# Mutating a nanobody against a STAS domain protein

The target is a STAS domain-containing protein from Rhodanobacteraceae, possibly just one domain of it: MTQTEAFSLTRPEAGTLGLQGSLSFATAARALRLIEAAVAAEQPQRLDLSPLRHGDSAGLACLLAVQAEAMRKGHRLQVVHMPDGLRALAQLCEVEAFIL

The binder is a nanobody of 122 residues, which starts as: EVQLVESGGGLVQPGRSLTLSCAASGFIFSLYIAGWYRQAPGKQRELVAAILGGATKYADSVKGRFTISRDNAKNSIYLQMNSLRPEDTALYYCALLILNLGGGLFFLKRYWGQGTQVTVSS

This is the structural model for those sequences.
Amino acid sequence: MTQTEAFSLTRPEAGTLGLQGSLSFATAARALRLIEAAVAAEQPQRLDLSPLRHGDSAGLACLLAVQAEAMRKGHRLQVVHMPDGLRALAQLCEVEAFIL
Amino acid sequence: EVQLVESGGGLVQPGRSLTLSCAASGFIFSLYIAGWYRQAPGKQRELVAAILGGATKYADSVKGRFTISRDNAKNSIYLQMNSLRPEDTALYYCALLILNLGGGLFFLKRYWGQGTQVTVSS
């Protein structure tokens, strides 16, 4: 089954938000709003990226925006299971340190 | 449209200090990472320091000696370089990585200044 997925949040366990579907140019603005609302309401410690199927440079910029806001508020987020493609892009752009 | 102008380089003796400045203009407020890079002759350009929001990152070779900072009111980025060593000799570049132009448009675009020379020699 191949189809373009929207972006959604999962909650696999207490303290963890999962990012599911597509985090890309088409979804990044909505994804940012959903993630920041959940972070504010639930104060998670971890973002789990294992449910992501797709991500691009807009998705990377979205993750950086999430971390920038969390760091501004003194809230620590641990990103786990970052997909290889996004990690490679973060390394190429020399921004991996601001995500992990 | 985005313009970055570095200043503050020069010739200094080992152990001395310099402050580099970068005046940024030509963009509407957006989310960005500010950074300083350097390139010594015959070597690849390397990241020296970067700042996103309040978080900073440094190359291991300059940690504890260099400090990046930003003044949003002046649209300026600074690099305080203390305890300079001959191996810090390089052309230093200011750089911005724009993440968001506002209005929910996300992308990655990097802009560079022209560079300012720092030479550490007796």

The site is mostly helical and hydrophobic. Target alanines 28, 29, 58 and 61, with Leu32 and Cys62, form a patch that meets the binder's CDR3 loop. Target Leu64, Ala68, Met71, Val95 and Phe98 meet CDR1 and CDR2. Among the polar contacts, binder Tyr37 hydrogen-bonds to target Glu94. Numbering runs sequentially along each chain and follows no antibody scheme.

All structures and effects on binding here are a model's informed guesses, and none is measured. Each trial mutates the best design so far, called the reference, and is compared with it.

Trial 1. What happens on changing phenylalanine 106 to serine? This CDR3 ring covers target Ala28, Ala29, Leu32, Ala58, Ala61 and Cys62. Prediction: the variant ranks lower. Serine makes no lasting contact, and binder Leu105 leaves target Phe25. Binder Leu101 reaches target Ala61 and binder Arg110 forms a salt bridge with target Glu94, but these apparently cannot make up for uncovering the hydrophobic patch.

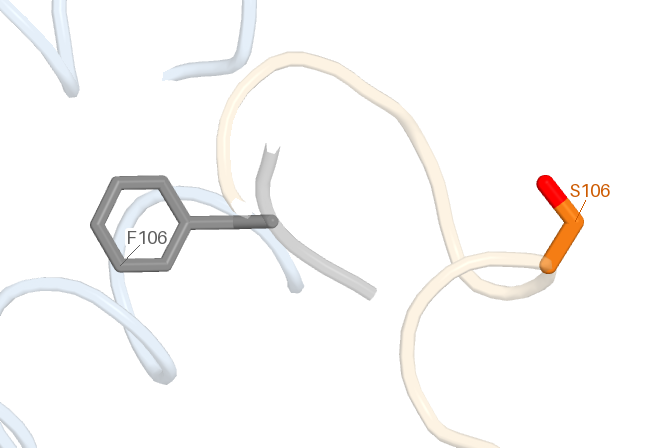
Phenylalanine 106 (gray) to serine (orange), with the old binder laid onto the new pose; target residues, blue in other close-ups, are too distant to draw. These views use one predicted model apiece and draw its polar contacts as dashes; the description keeps to bonds found in a majority of the models.

Trial 2. What about phenylalanine 106 to arginine, over the same alanine-rich patch? Prediction: this also ranks lower. Arginine finds no stable partner, although binder Leu101 now meets target Ala61 and Cys62. Length alone seems insufficient, probably because a charged tip is costly to bury against nonpolar side chains.

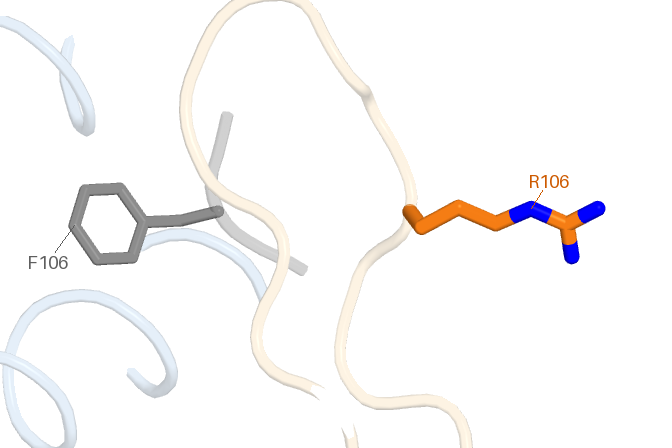
Phenylalanine 106 to arginine, with the old binder laid onto the new pose and no target residue near enough to draw.

Trial 3. How do leucine 52 to valine and phenylalanine 107 to proline fare together? Leu52 in CDR2 rests against target Ala68, Met71 and Phe98, while Phe107 in CDR3 grazes target Ala61. Prediction: the pair ranks far lower, and the binder cannot be placed reliably. Valine may be too short, or proline may distort the loop, but the two effects cannot be separated.

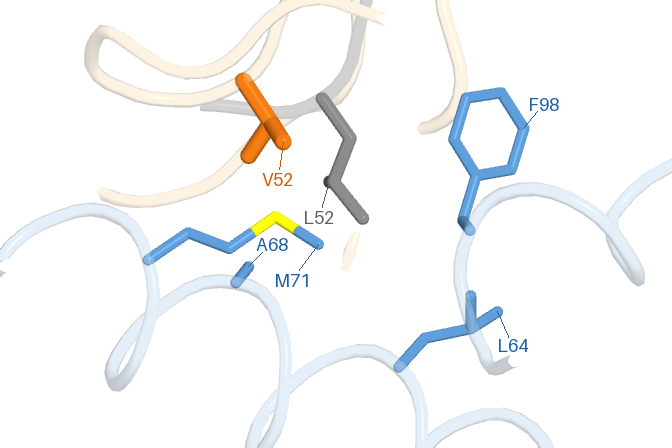
Leucine 52 to valine, with target Leu64, Ala68, Met71 and Phe98.

Trial 4. What follows from isoleucine 51 to methionine with arginine 110 to lysine? Ile51 in CDR2 brushes target Phe98, and Arg110 in CDR3 hydrogen-bonds to the backbone of target Cys93. Prediction: the ranking is about level, so the reference stays. Methionine remains marginal, while lysine trades the backbone bond for a salt bridge with target Glu94. One polar contact plausibly substitutes for the other.

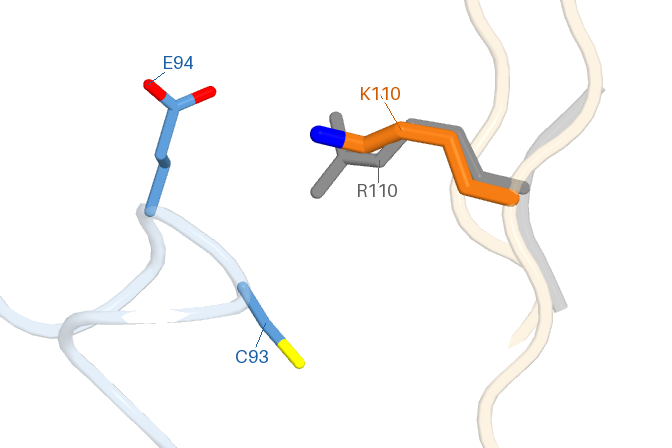
Arginine 110 to lysine, with target Cys93 and Glu94.

Trial 5. What if leucine 52 to isoleucine comes with glycine 104 to tryptophan? Leu52 touches target Ala68, Met71 and Phe98, and Gly104 in CDR3 just reaches target Ala29. Prediction: this ranks far lower. Isoleucine keeps the same partners, and tryptophan finds none. Binder Leu101 gains target Ala61, but binder Ile33 and Phe106 lose target Val95 and Cys62, respectively. Replacing a flexible glycine with a bulky ring may shift CDR3, though either mutation could contribute.

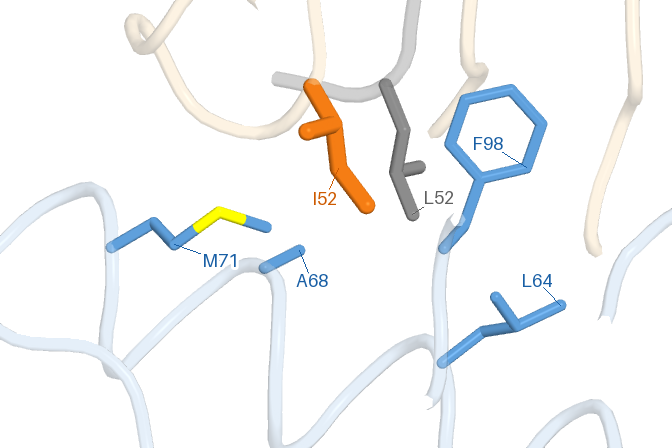
Leucine 52 to isoleucine, with target Leu64, Ala68, Met71 and Phe98.

Trial 6. How does the interface respond to isoleucine 33 to phenylalanine? This CDR1 residue nestles among target Leu64, Val95 and Phe98. Prediction: the design ranks far lower, with no dependable model of the complex. Both side chains are hydrophobic, so the likely problem is a ring too large for the space.

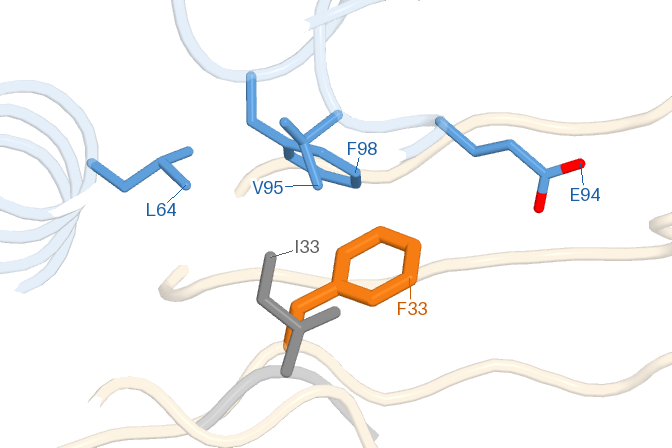
Isoleucine 33 to phenylalanine, with target Leu64, Glu94, Val95 and Phe98.

Trial 7. What comes of combining leucine 52 to isoleucine with phenylalanine 106 to serine? The leucine lies against target Ala68, Met71 and Phe98, and the ring spans the alanine-rich patch. Prediction: the combination ranks far lower. Ile52 keeps only target Ala68, and Ser106 merely skims target Phe25, while binder Leu101 picks up target Ala61. The drop exceeds that for serine alone, suggesting that losses in the two loops accumulate.

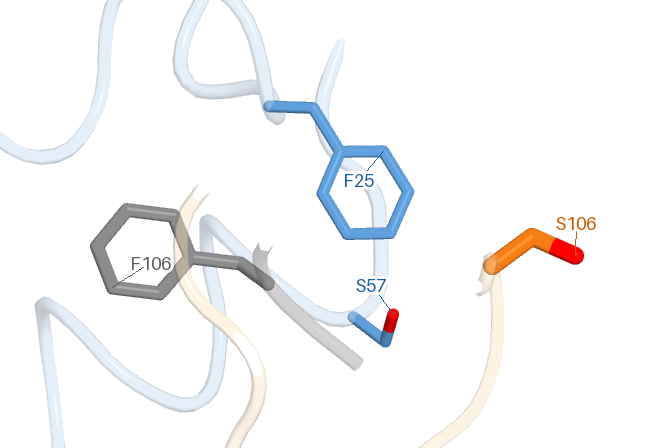
Phenylalanine 106 to serine, with the old binder laid onto the new pose, beside target Phe25 and Ser57.

Trial 8. What is the effect of leucine 31 to phenylalanine? Leu31 in CDR1 leans on target Ala65. Prediction: it ranks lower. The ring does not settle against the target, and binder Phe106 loses target Ala61. A rigid aromatic side chain may fit this spot less well than leucine.

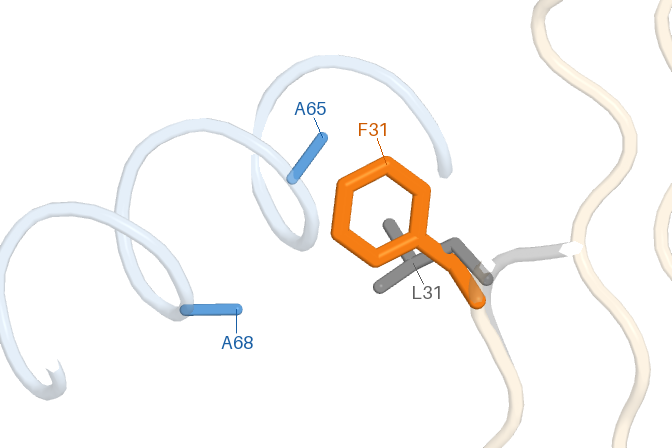
Leucine 31 to phenylalanine, with target Ala65 and Ala68.

Trial 9. What does leucine 52 to isoleucine do alone, beside target Ala68, Met71 and Phe98? Prediction: the single mutant ranks lower. Isoleucine holds target Ala68 and Phe98 but misses Met71, perhaps because its branch lies closer to the backbone. The drop is smaller than in trials 5 and 7, so the second mutation in each probably adds a cost.

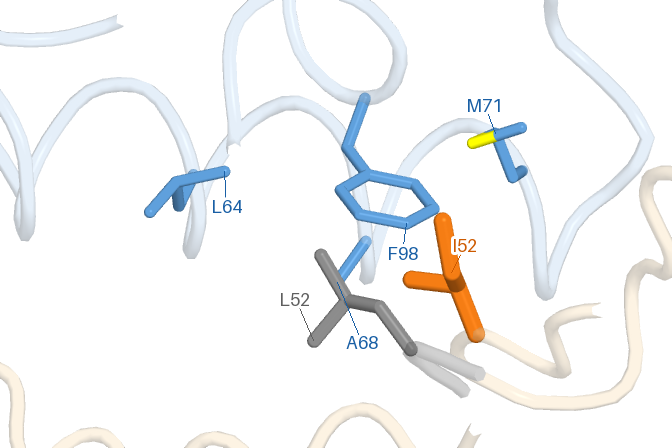
Leucine 52 to isoleucine, beside target Leu64, Ala68, Met71 and Phe98.

Trial 10. What happens with leucine 52 to phenylalanine and phenylalanine 106 to leucine? Leu52 meets target Ala68, Met71 and Phe98, while Phe106 covers the alanine-rich patch. Prediction: the swap ranks higher and becomes the reference. Phe52 keeps the old partners and adds target Leu64, and Leu106 retains the patch except for target Ala58. Binder Leu108 trades target Leu60 for Leu64, while binder Ala55 and Lys57 ease away from target Met71 and Ala97. A ring may fill the CDR2 site better while leucine suffices in CDR3, but neither mutation can be credited alone.

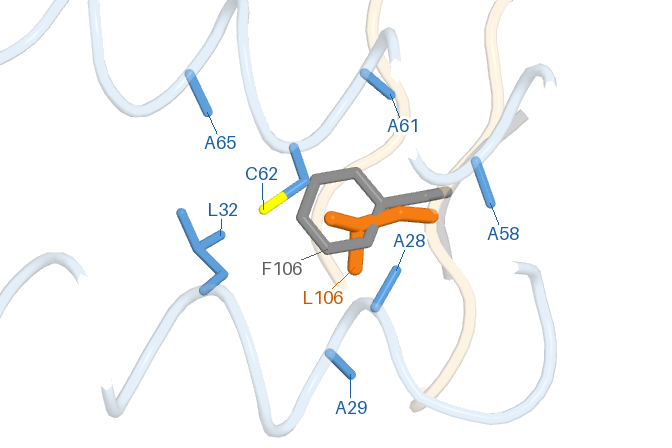
Phenylalanine 106 to leucine, with target Ala28, Ala29, Leu32, Ala58, Ala61, Cys62 and Ala65.

Trial 11. How does phenylalanine 52 to leucine fare alongside leucine 99 to glycine? Phe52 contacts target Leu64, Ala68, Met71 and Phe98, and Leu99 in CDR3 also touches Leu64. Prediction: the result ranks far lower. Leu52 holds only target Ala68 and Phe98, and glycine makes no lasting contact. Binder Leu31 and Leu106 lose target Ala68 and Ala29, although binder Ala55 and Leu101 gain target Met71 and Leu32. Both mutations strip cover from target Leu64, which may explain the fall.

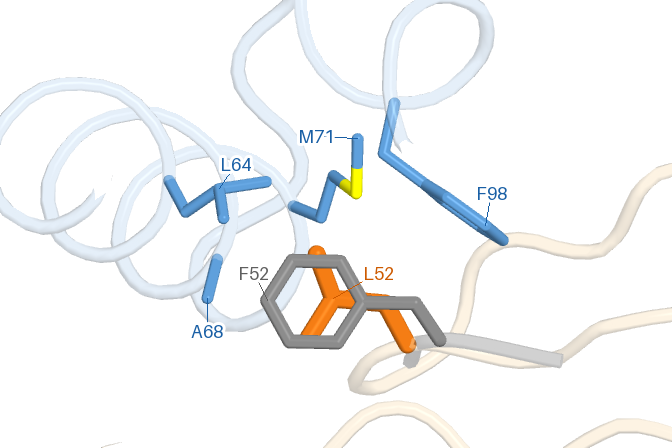
Phenylalanine 52 to leucine, with target Leu64, Ala68, Met71 and Phe98.

Trial 12. What about alanine 50 to tyrosine with leucine 97 to phenylalanine? Ala50 in CDR2 sits against target Phe98, and Leu97 in CDR3 lightly contacts target Cys93 and Val95. Prediction: this pair ranks far lower, and its placement on the target is uncertain. Two added rings could crowd the surface around target Val95 and Phe98, though either might be enough.

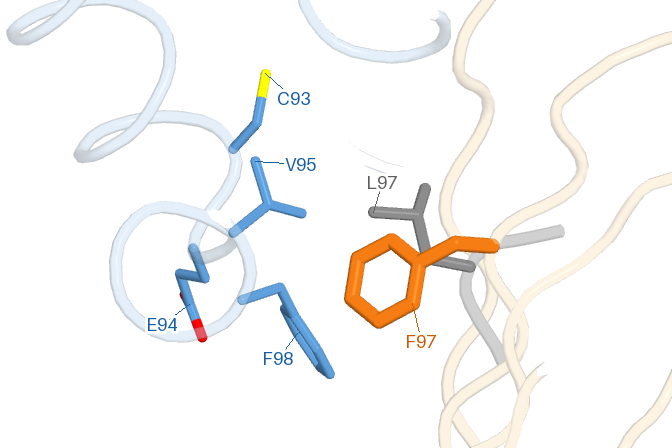
Leucine 97 to phenylalanine, with target Cys93, Glu94, Val95 and Phe98.

Trial 13. Where do phenylalanine 107 to isoleucine and arginine 110 to valine lead? Phe107 grazes target Ala61, and Arg110 bonds to the backbone of target Cys93. Prediction: the variant ranks far lower, without a trustworthy binding geometry. Valine's side chain can form neither arginine's hydrogen bond nor lysine's salt bridge. That is one plausible cause, but the ring at 107 may also support the loop.

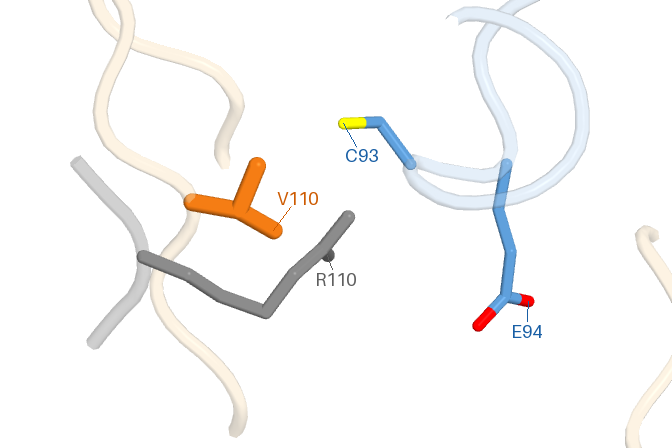
Arginine 110 to valine, with target Cys93 and Glu94.

Trial 14. What does isoleucine 33 to valine change? The isoleucine touches target Leu64, Val95 and Phe98. Prediction: valine ranks higher and is carried forward. It keeps target Val95 and Phe98 and gives up Leu64, while binder Leu47 in the framework gains target Glu94 and binder Leu108 regains target Leu60. Trimming a methyl group may let the surrounding surfaces settle closer, consistent with the poor showing of phenylalanine here.

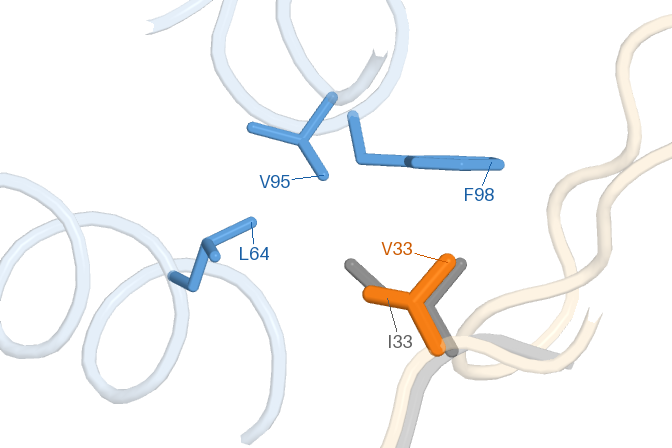
Isoleucine 33 to valine, with target Leu64, Val95 and Phe98.

Trial 15. What results from phenylalanine 52 to valine plus leucine 99 to glutamate? Phe52 spans target Leu64, Ala68, Met71 and Phe98, and Leu99 now lies on target Leu64 and Ala65. Prediction: the design ranks far lower, and no reliable arrangement emerges. Valine probably leaves a gap, and glutamate would bring a charge against nonpolar side chains. Their shares of the loss are unknown.

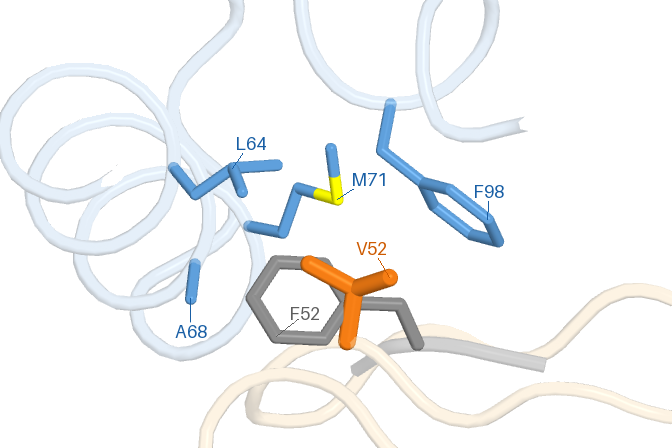
Phenylalanine 52 to valine, with target Leu64, Ala68, Met71 and Phe98.

Trial 16. How do lysine 57 to asparagine and leucine 105 to histidine play out? Lys57 in CDR2 now only brushes target Ala97 and Phe98, and Leu105 in CDR3 has no regular partner. Prediction: together they rank higher, and both enter the reference. Asn57 sits snugly against target Ala97 and Phe98, and His105 rests on target Phe25. A shorter, neutral side chain may suit the first spot and a flat ring the second, though neither is tested separately.

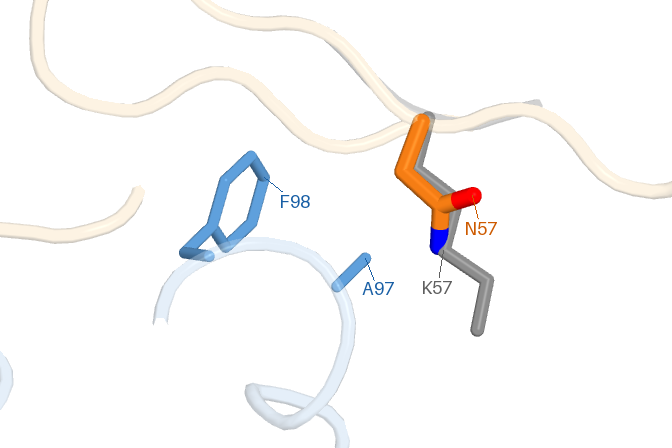
Lysine 57 to asparagine, with target Ala97 and Phe98.

Trial 17. What happens with serine 30 to aspartate? This CDR1 serine has no persistent contact with the target. Prediction: the ranking is essentially unchanged, and serine stays. Aspartate does not engage the target either, so its charge presumably remains in water.

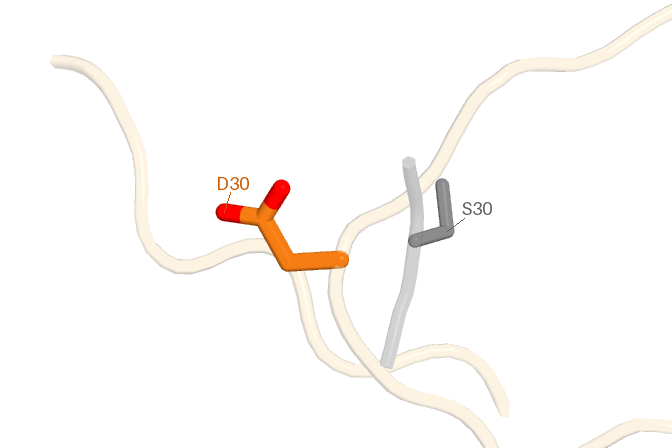
Serine 30 to aspartate, with no target residue near enough to draw.

Trial 18. What about isoleucine 51 to proline, at a CDR2 position that only skims target Phe98? Prediction: proline ranks far lower, leaving the binder's position in doubt. So slight a contact does not explain this. Since methionine appears tolerated in trial 4, proline probably disturbs the backbone that positions binder Ala50 and Phe52.

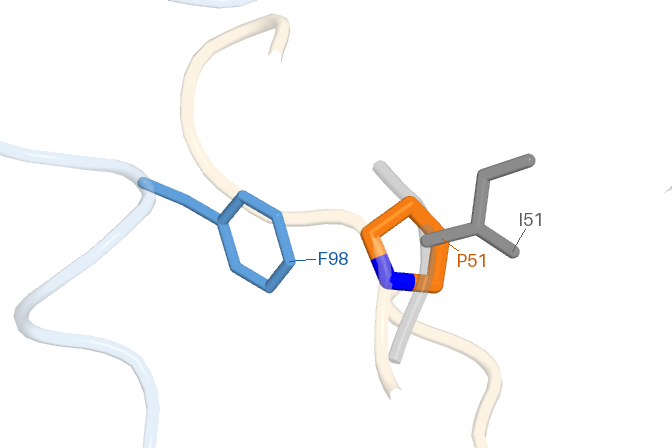
Isoleucine 51 to proline, with the variant laid onto the earlier design's pose, beside target Phe98.

Trial 19. What does serine 30 to aspartate do together with leucine 99 to isoleucine? Ser30 has no fixed partner, while Leu99 touches target Leu64 and Ala65. Prediction: the pair ranks about the same and is not kept. Asp30 stays free, and Ile99 contacts target Ala61 and Leu64, while binder Leu31 and Leu101 lose target Ala68 and Ala65. Keeping a similarly sized hydrophobic side chain on target Leu64 seems to be enough.

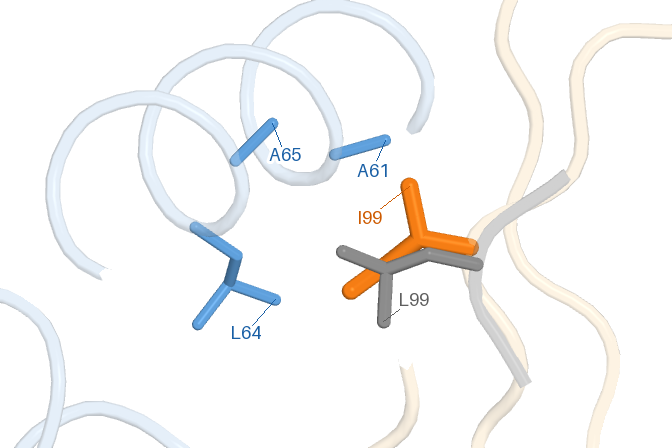
Leucine 99 to isoleucine, with target Ala61, Leu64 and Ala65.

The best design overall is the reference from trial 16. It carries isoleucine 33 to valine, leucine 52 to phenylalanine, lysine 57 to asparagine, leucine 105 to histidine and phenylalanine 106 to leucine. It ranks far higher than the start, and its interface is predicted with confidence.

Its sequence is: EVQLVESGGGLVQPGRSLTLSCAASGFIFSLYVAGWYRQAPGKQRELVAAIFGGATNYADSVKGRFTISRDNAKNSIYLQMNSLRPEDTALYYCALLILNLGGGHLFLKRYWGQGTQVTVSS

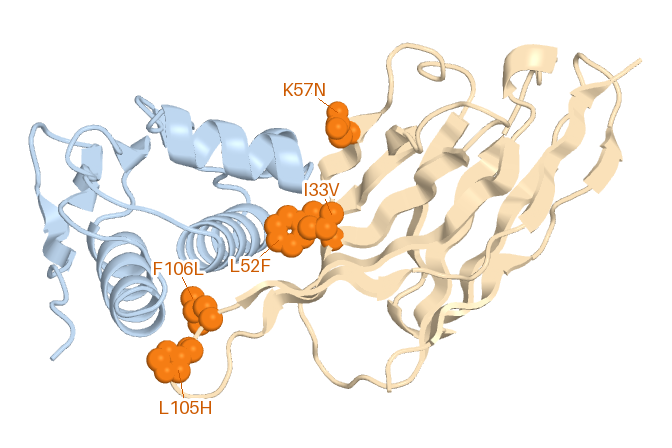
The whole final complex, with the target pale blue, the binder pale orange and the side chains that differ from the start as orange spheres.

For this target, the predictions favor hydrophobic side chains of carefully matched size. Binder position 52 carries one side of the interface, with phenylalanine across target Leu64, Ala68, Met71 and Phe98. Position 106 carries the other, where leucine, paired with that phenylalanine, covers the alanine-rich patch. Compact binder residues Val33 and Ala50 fit against target Phe98, leucine or isoleucine at 99 covers target Leu64, and leucines at 31, 101 and 108 line the same target helix.

Around this core, the favored design sets binder Asn57 against target Ala97 and Phe98, and binder His105 against target Phe25. It also keeps polar partners for target Cys93 and Glu94: binder Tyr37 and a long, positive side chain at 110.

The predictions argue against serine or arginine at binder position 106, isoleucine at 52, phenylalanine at 31 or 33, and proline at 51. Valine at 52 or 110, glycine or glutamate at 99, large rings at 50, 97 or 104, and replacing Phe107 also look unfavorable, though that evidence comes only from paired mutations.